Designing a minibinder against SphR

The target is SphR, an alkaline phosphatase synthesis transcriptional regulatory protein from Eubacteriales; the sequence used may be just one domain.

Target sequence: MSRINALLRRSDNFNQADTELNSNGIKVKLLKGEVYKNEEQLDLTANEYKLLCLFMENPDIVLSSEQILSKLWDCDENYIDNNTLTVYIRRLRTKIEDNPSDPQKIVTVRRMGYKWNTVD

Starting binder, two helices in 66 residues: QEELNDTERFTFSIISRRLARRLRRELAAAGSSSAAARAAARRRLRELLPEVKRIILEERRKRQNQ

Predicted complex (target, then binder):
Amino acid sequence: MSRINALLRRSDNFNQADTELNSNGIKVKLLKGEVYKNEEQLDLTANEYKLLCLFMENPDIVLSSEQILSKLWDCDENYIDNNTLTVYIRRLRTKIEDNPSDPQKIVTVRRMGYKWNTVD
Amino acid sequence: QEELNDTERFTFSIISRRLARRLRRELAAAGSSSAAARAAARRRLRELLPEVKRIILEERRKRQNQ
């Protein structure tokens, strides 16, 4: 048995980091689907929740509108276009940003898309 | 024989990716970079995925008992 296998066995337990997203004052408890802003629970719709998780899984990475739409499009209700995405972004900002008109968590990167900002 | 619903599959995919990233980080921190080490990490991840499913199903049952 190699030392490498022994090291991997010692890292085999789940911990909080595996079941939780936590960045820039927002915490998501993935098993329960609960979202907190600075310890206050937020009430998100299913689509807002999925959008938030998508961003928080890709910290500091610019996601184009096409990338976001492609990743969210596994619900078979209606297609989502760029105009609808803008509405979802605005609704999510209203719930998670300190000032939705000057967002610090989901920032727009002009001509490229949106980014989850990890600087607190 | 229980299958995950759409919401639970979404949760499963996120947790599985986070677990995979943590295992890779721990392997890198231990200075292990060989092909055998990477294969061992992939094998370990596959062993843990049923546990991820079990935990998700356990949360389903807790909600049903409310």

The site on the target includes nonpolar I4, L7, L8, F14, L30 and L31, acidic D18, and a helix bearing Y49, K50, C53 and E57. Every structure and binding effect described here is computed, not measured. Each mutant is compared with the working design, the best so far. Edited residues always belong to the binder, and the residues they touch belong to the target.

1. What do L19K and L48G do, given that L19 rests on target F14 and L48 grazes D12 and F14? Prediction: The pair is expected to hurt. K19 forms a salt bridge with D18, but neither position now touches F14. The ion pair probably cannot repay the lost packing, and glycine may loosen the second helix.

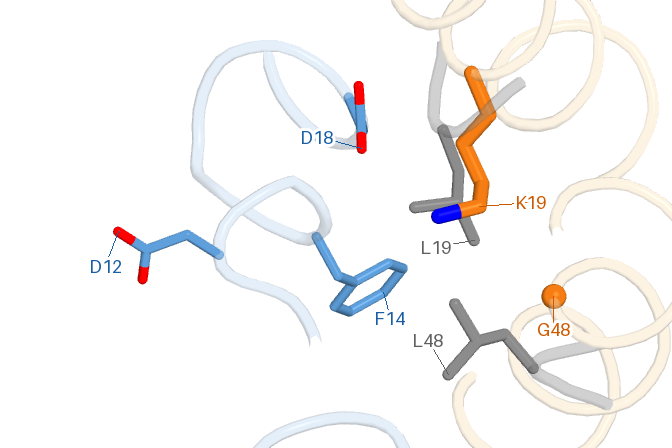
L19K and L48G near target D12, F14 and D18, with old side chains gray, new ones orange and target residues blue. The close-ups each come from a single predicted structure, whose polar contacts are dashed; the text follows the consensus of the predictions, so the two can differ.

2. Binder S32, in the loop, only brushes target I4, as I56 does L31. What follows from S32L and I56L? Prediction: Predicted affinity rises, and both edits enter the working design. Each leucine settles against its neighbor, so fuller nonpolar contact is a likely reason, though neither edit is tested alone. Binder D6 also gains a salt bridge with target K50.

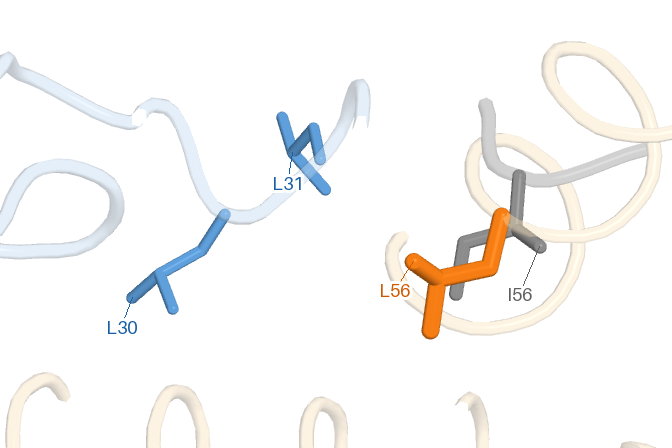
I56L beside target L30 and L31.

3. How does a mutant with L19D, A30V, L48E and R63Y fare? Both leucines contact target F14, A30 grazes L7, and R63 hydrogen-bonds to the K32 backbone. Prediction: Predicted affinity falls sharply. The binder sits differently, with D19 paired to target R91 and the other three positions out of steady contact. Acids are probably poor replacements for leucines around an aromatic ring.

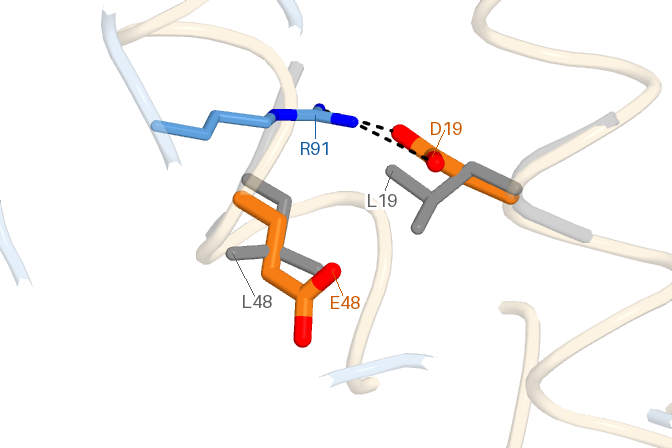
L19D and L48E with target R91, the old binder laid onto the new pose.

4. Do A37G and L49M matter, when neither original residue steadily touches the target? Prediction: They are predicted to be neutral and are not kept. G37 only skims target I4 and M49 makes no lasting contact, consistent with peripheral positions.

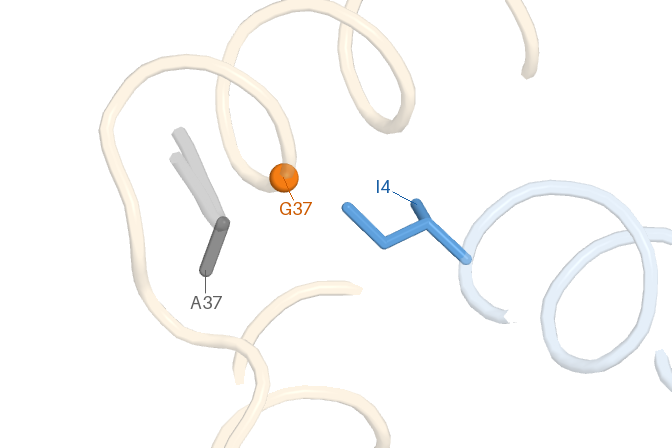
A37G near target I4.

5. Binder R44 lies against target L8 and bonds to its backbone, while I55 touches F14 and L31. What about R44I with I55L? Prediction: Predicted affinity holds about level, and the working design stands. I44 loses the hydrogen bond but still meets L8, and L55 keeps both partners, so the retained packing may be enough.

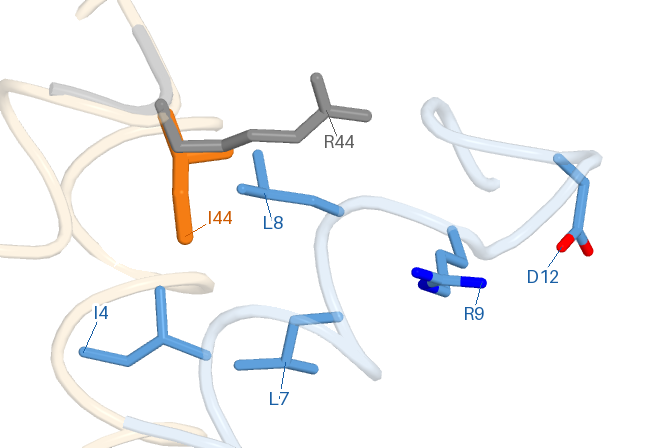
R44I among target I4, L7, L8, R9 and D12.

6. What happens with R22E, R43K, E51L and V52I? R22 forms a salt bridge with target D18, R43 has no steady partner, and E51 and V52 touch F14. Prediction: The set is predicted to be deleterious. E22 puts a negative charge beside D18, while L51 and I52 leave F14. Repulsion and lost packing could both contribute.

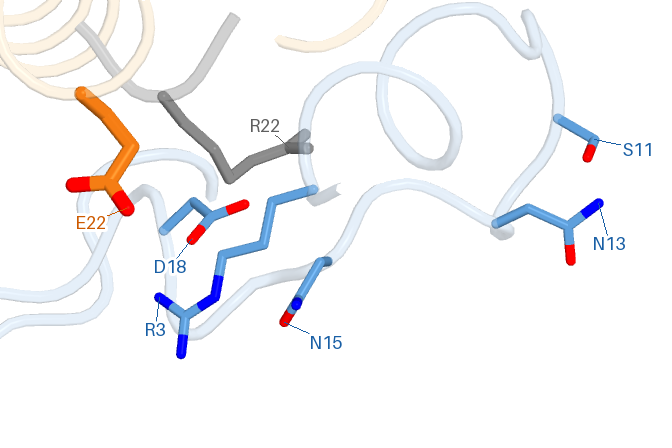
R22E near target S11, N13, N15 and D18.

7. With R44 on target L8 and E51 on F14, what do R44M and E51I change? Prediction: Little change in affinity is expected, and neither is kept. M44 contacts L7 and L8 without the backbone bond, and I51 stays on F14. Extra nonpolar character seems to offer little here.

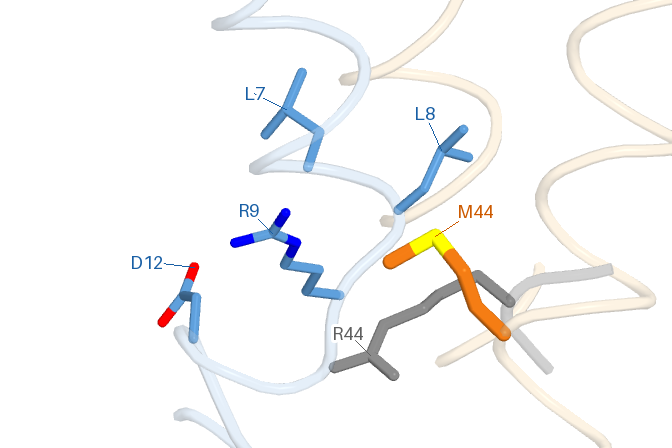
R44M beside target L7, L8, R9 and D12.

8. Binder I15 nestles among target T19, L30 and L31, and L56 leans on L31. How do I15M and L56K fare? Prediction: They are expected to hurt badly. M15 adds F14 to its partners, and K56 bonds to the L30 and L31 backbone, so the local contacts do not explain the drop. Losses elsewhere, including binder I14 against target L30, may matter.

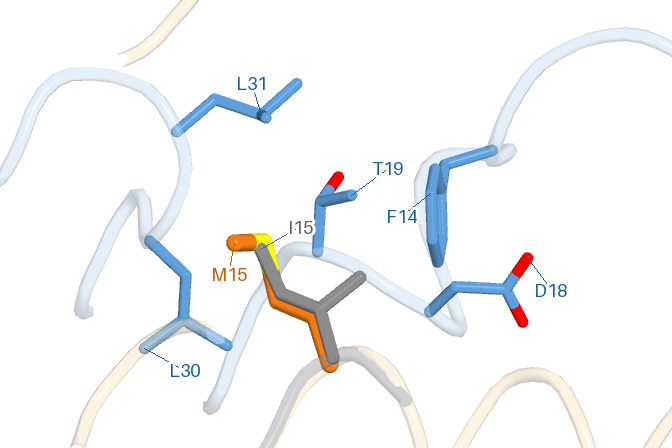
I15M among target F14, T19, L30 and L31.

9. What comes of F10H, T11N, L19I and E51Q? F10 touches target K50, C53, L54 and L72; T11 touches L30; L19 touches F14 and D18; and E51 touches F14. Prediction: The set is predicted to be beneficial, and all four join the working design. H10 lies on Y49, K50 and C53, I19 keeps its partners, and Q51 eases away from F14. The N11 amide adds hydrogen bonds to Y49 and the L30 backbone, a plausible contribution that is not isolated from the others.

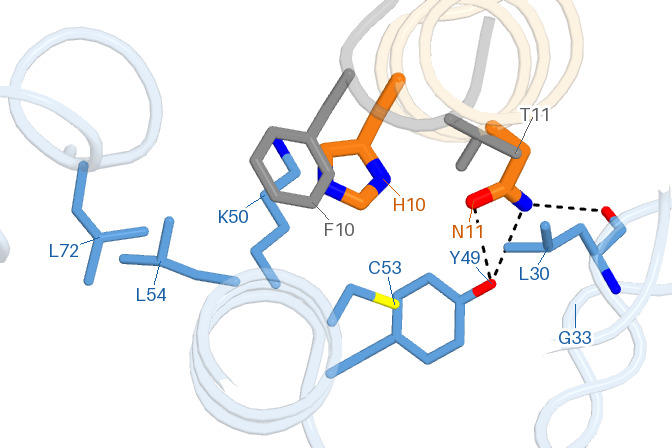
F10H and T11N near target L30, Y49, K50 and C53.

10. Binder R17 pairs with target E57, L23 has no steady partner, L32 meets I4, and L56 meets L31. What do R17H, L23V, L32F and L56N do? Prediction: Predicted affinity falls steeply. V23 reaches L8 and F32 adds R3, but the E57 salt bridge disappears and N56 only grazes L30 and L31. Those losses probably outweigh the gains.

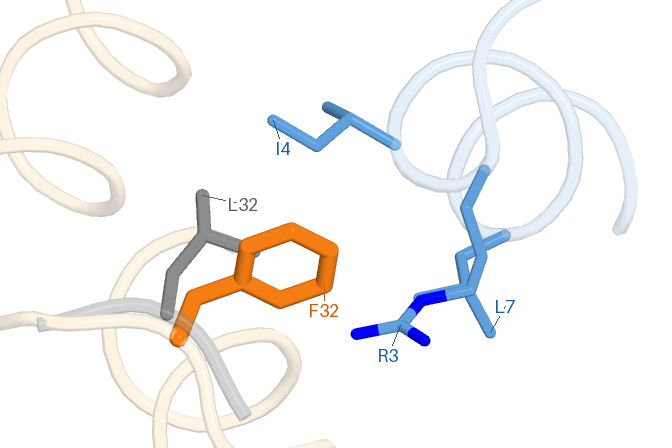
L32F beside target R3, I4 and L7.

11. Neither A28 nor A37 steadily contacts the target, so what of A28R with A37G? Prediction: The mutant is predicted to be neutral and is set aside. R28 finds no partner and G37 merely brushes I4 and L8, apparently too little to matter.

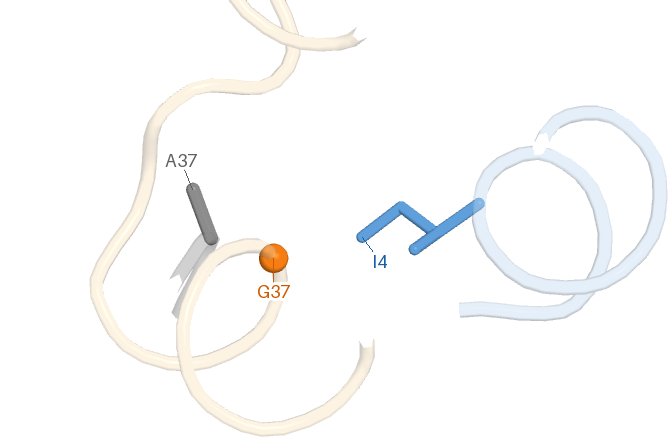
A37G beside target I4.

12. What about A41V and I55A, where A41 lacks a steady contact and I55 spans target F14 and L31? Prediction: Expected affinity stays about the same, and the working design stands. A55 keeps only L31, while V41 reaches L8. New packing may offset the loss, or position 55 may not need much bulk.

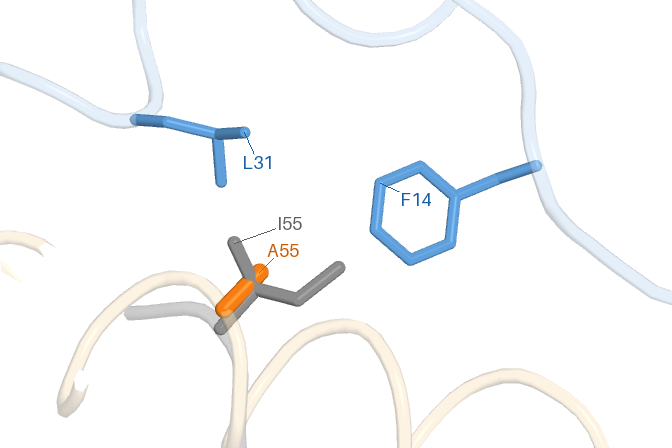
I55A near target F14 and L31.

13. How do H10R, N11D, R18V and E26A fare? H10 rests on target Y49, K50 and C53, N11 bonds to L30 and Y49, R18 bonds to the A17 and E20 backbone, and E26 grazes L7. Prediction: They are predicted to be strongly deleterious. The binder cannot be placed reliably, so new contacts are unknown. Possible causes include valine's inability to make side-chain hydrogen bonds and a positive charge near target K50.

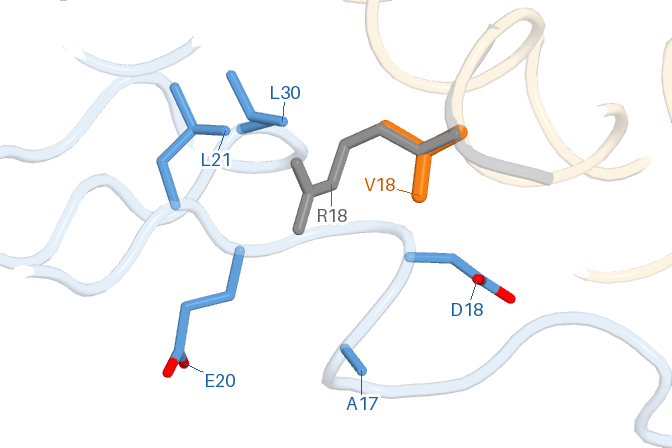
R18V with target A17, D18, E20 and L21, the mutant laid onto the earlier design's pose.

14. What if R18Q changes that partner of the target A17 and E20 backbone, alongside A37G at a position without steady contact? Prediction: Predicted affinity is essentially unchanged, and neither edit is kept. Q18 preserves both hydrogen bonds, while G37 skims I4 and L8. This suggests that donating hydrogen bonds matters more at position 18 than carrying a charge.

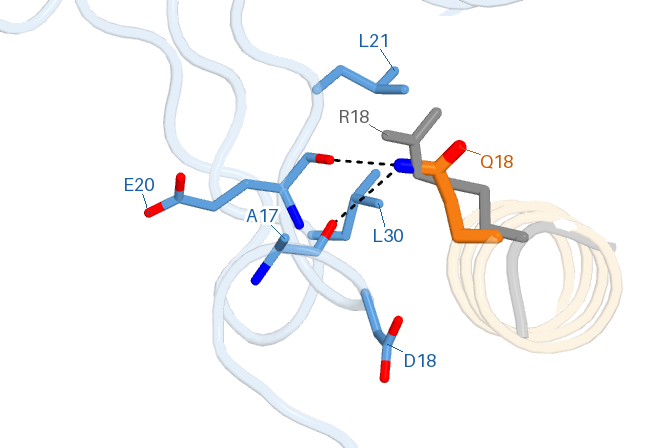
R18Q near target A17, D18, E20 and L21.

15. Binder R22 pairs with target D18 and bonds to the N13 backbone, L23 has no steady partner, E26 grazes L7, and R63 bonds to the K32 backbone. What do R22N, L23A, E26K and R63W bring? Prediction: Predicted affinity falls. N22 holds D18 by a hydrogen bond alone, A23 and K26 make glancing contacts, and W63 loses K32. Giving up the arginines' polar interactions is a likely cause.

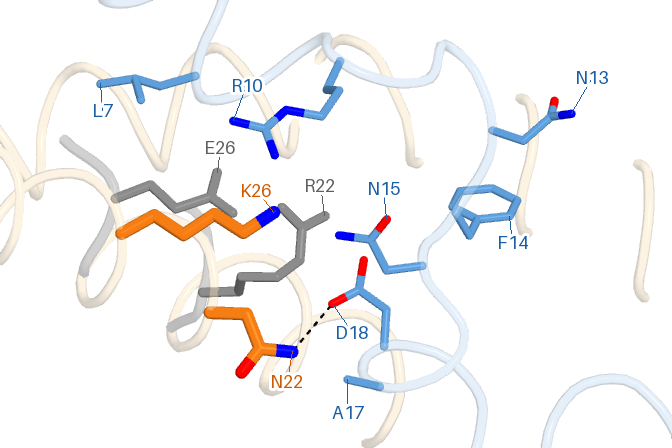
R22N and E26K near target L7, N13, N15 and D18.

16. What follows from H10V, N11I, R18Y and R22K? H10 and N11 share target Y49, R18 bonds to A17 and E20, and R22 pairs with D18. Prediction: The mutant is expected to hurt greatly. The binder shifts, leaving V10 on K50, I11 on G33, Y18 bonded to the D18 backbone and K22 scarcely reaching D18. Losing several polar anchors together probably lets the first helix slide.

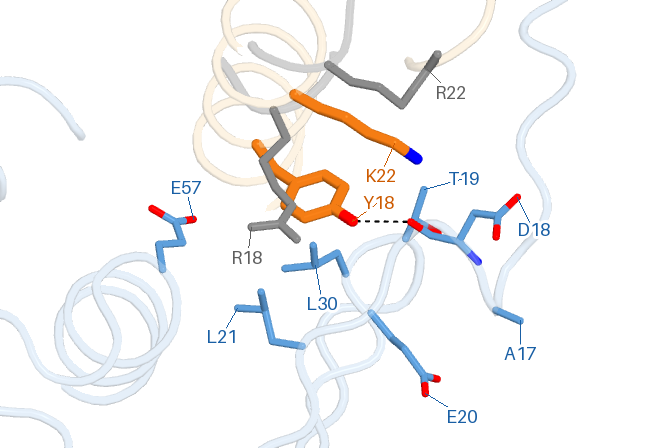
R18Y and R22K among target A17, D18, T19, E20 and L21.

17. And R18Y with R22G, replacing the arginines that hold target A17, E20, N13 and D18? Prediction: This pair is predicted to be deleterious. Y18 lies against D18, L21 and E57 without the backbone bonds, and G22 loses steady contact. Aromatic packing seems not to replace those polar links, and glycine may also weaken the helix.

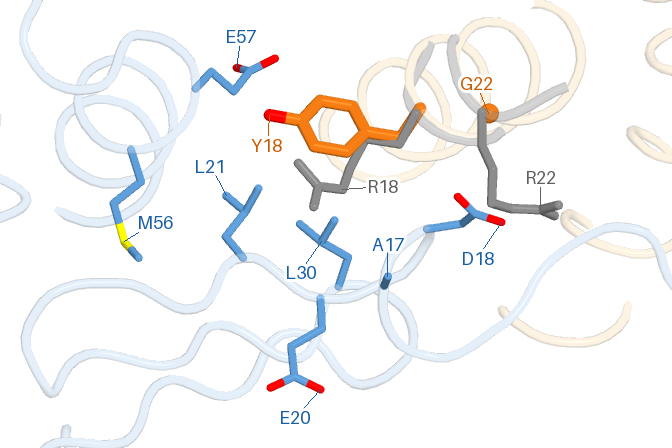
R18Y and R22G near target A17, D18, E20, L21 and E57.

18. What do R9A, H10F, A39R and L49M do, when only H10 has steady contacts, with target Y49, K50 and C53? Prediction: They are predicted to be neutral and are not adopted. F10 keeps those partners and adds L72, while the other three remain unengaged. Either ring appears to suit position 10, so histidine alone probably does not explain the gain in mutant 9.

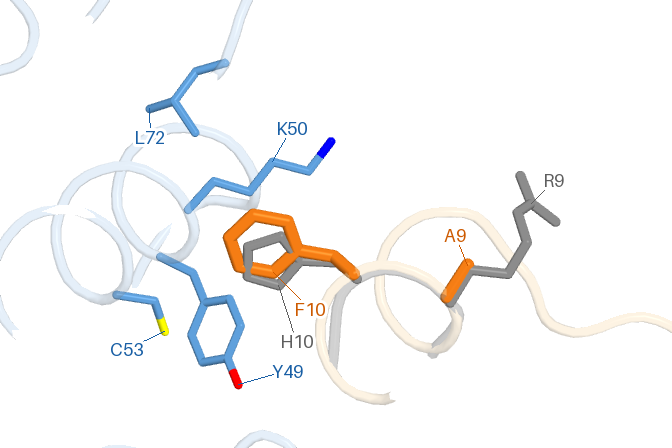
H10F and R9A with target Y49, K50, C53 and L72.

The best design overall is mutant 9, which carries F10H, T11N, L19I, S32L, E51Q and I56L. It has a confidently modelled interface and is predicted to bind better than the start.

Final sequence: QEELNDTERHNFSIISRRIARRLRRELAAAGLSSAAARAAARRRLRELLPQVKRILLEERRKRQNQ

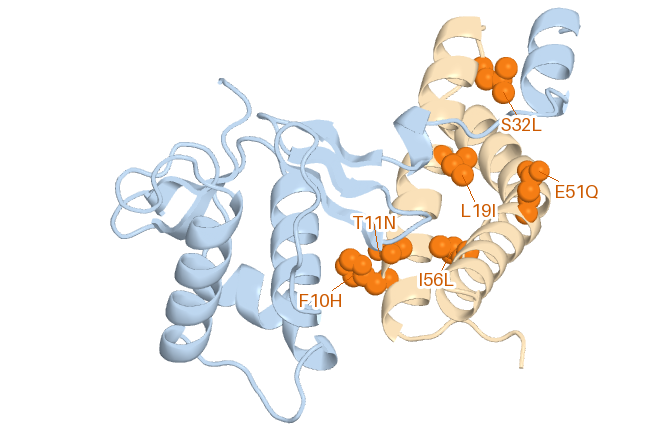
The final complex, with the target pale blue, the binder pale orange and side chains that differ from the start as orange spheres.

The predictions favor a first helix that mixes packing with polar anchors. For packing, it has a ring at binder position 10 against target Y49, K50 and C53, and branched nonpolar residues at 14, 15 and 19. For anchors, it has asparagine at 11, a long hydrogen-bond donor such as arginine or glutamine at 18, and arginines at 17 and 22 facing target E57 and D18.

Beyond that helix, they favor leucines at binder positions 32 and 56 against target I4 and L31, and nonpolar residues at 48 and 52 around target F14. Binder positions 37, 44, 49, 51 and 55 appear more tolerant. Although combined edits leave individual blame uncertain, the predictions argue against charges at 19, polar replacements at 56, an acid facing target D18, and removing the hydrogen bonds at 18 or the salt bridge at 22.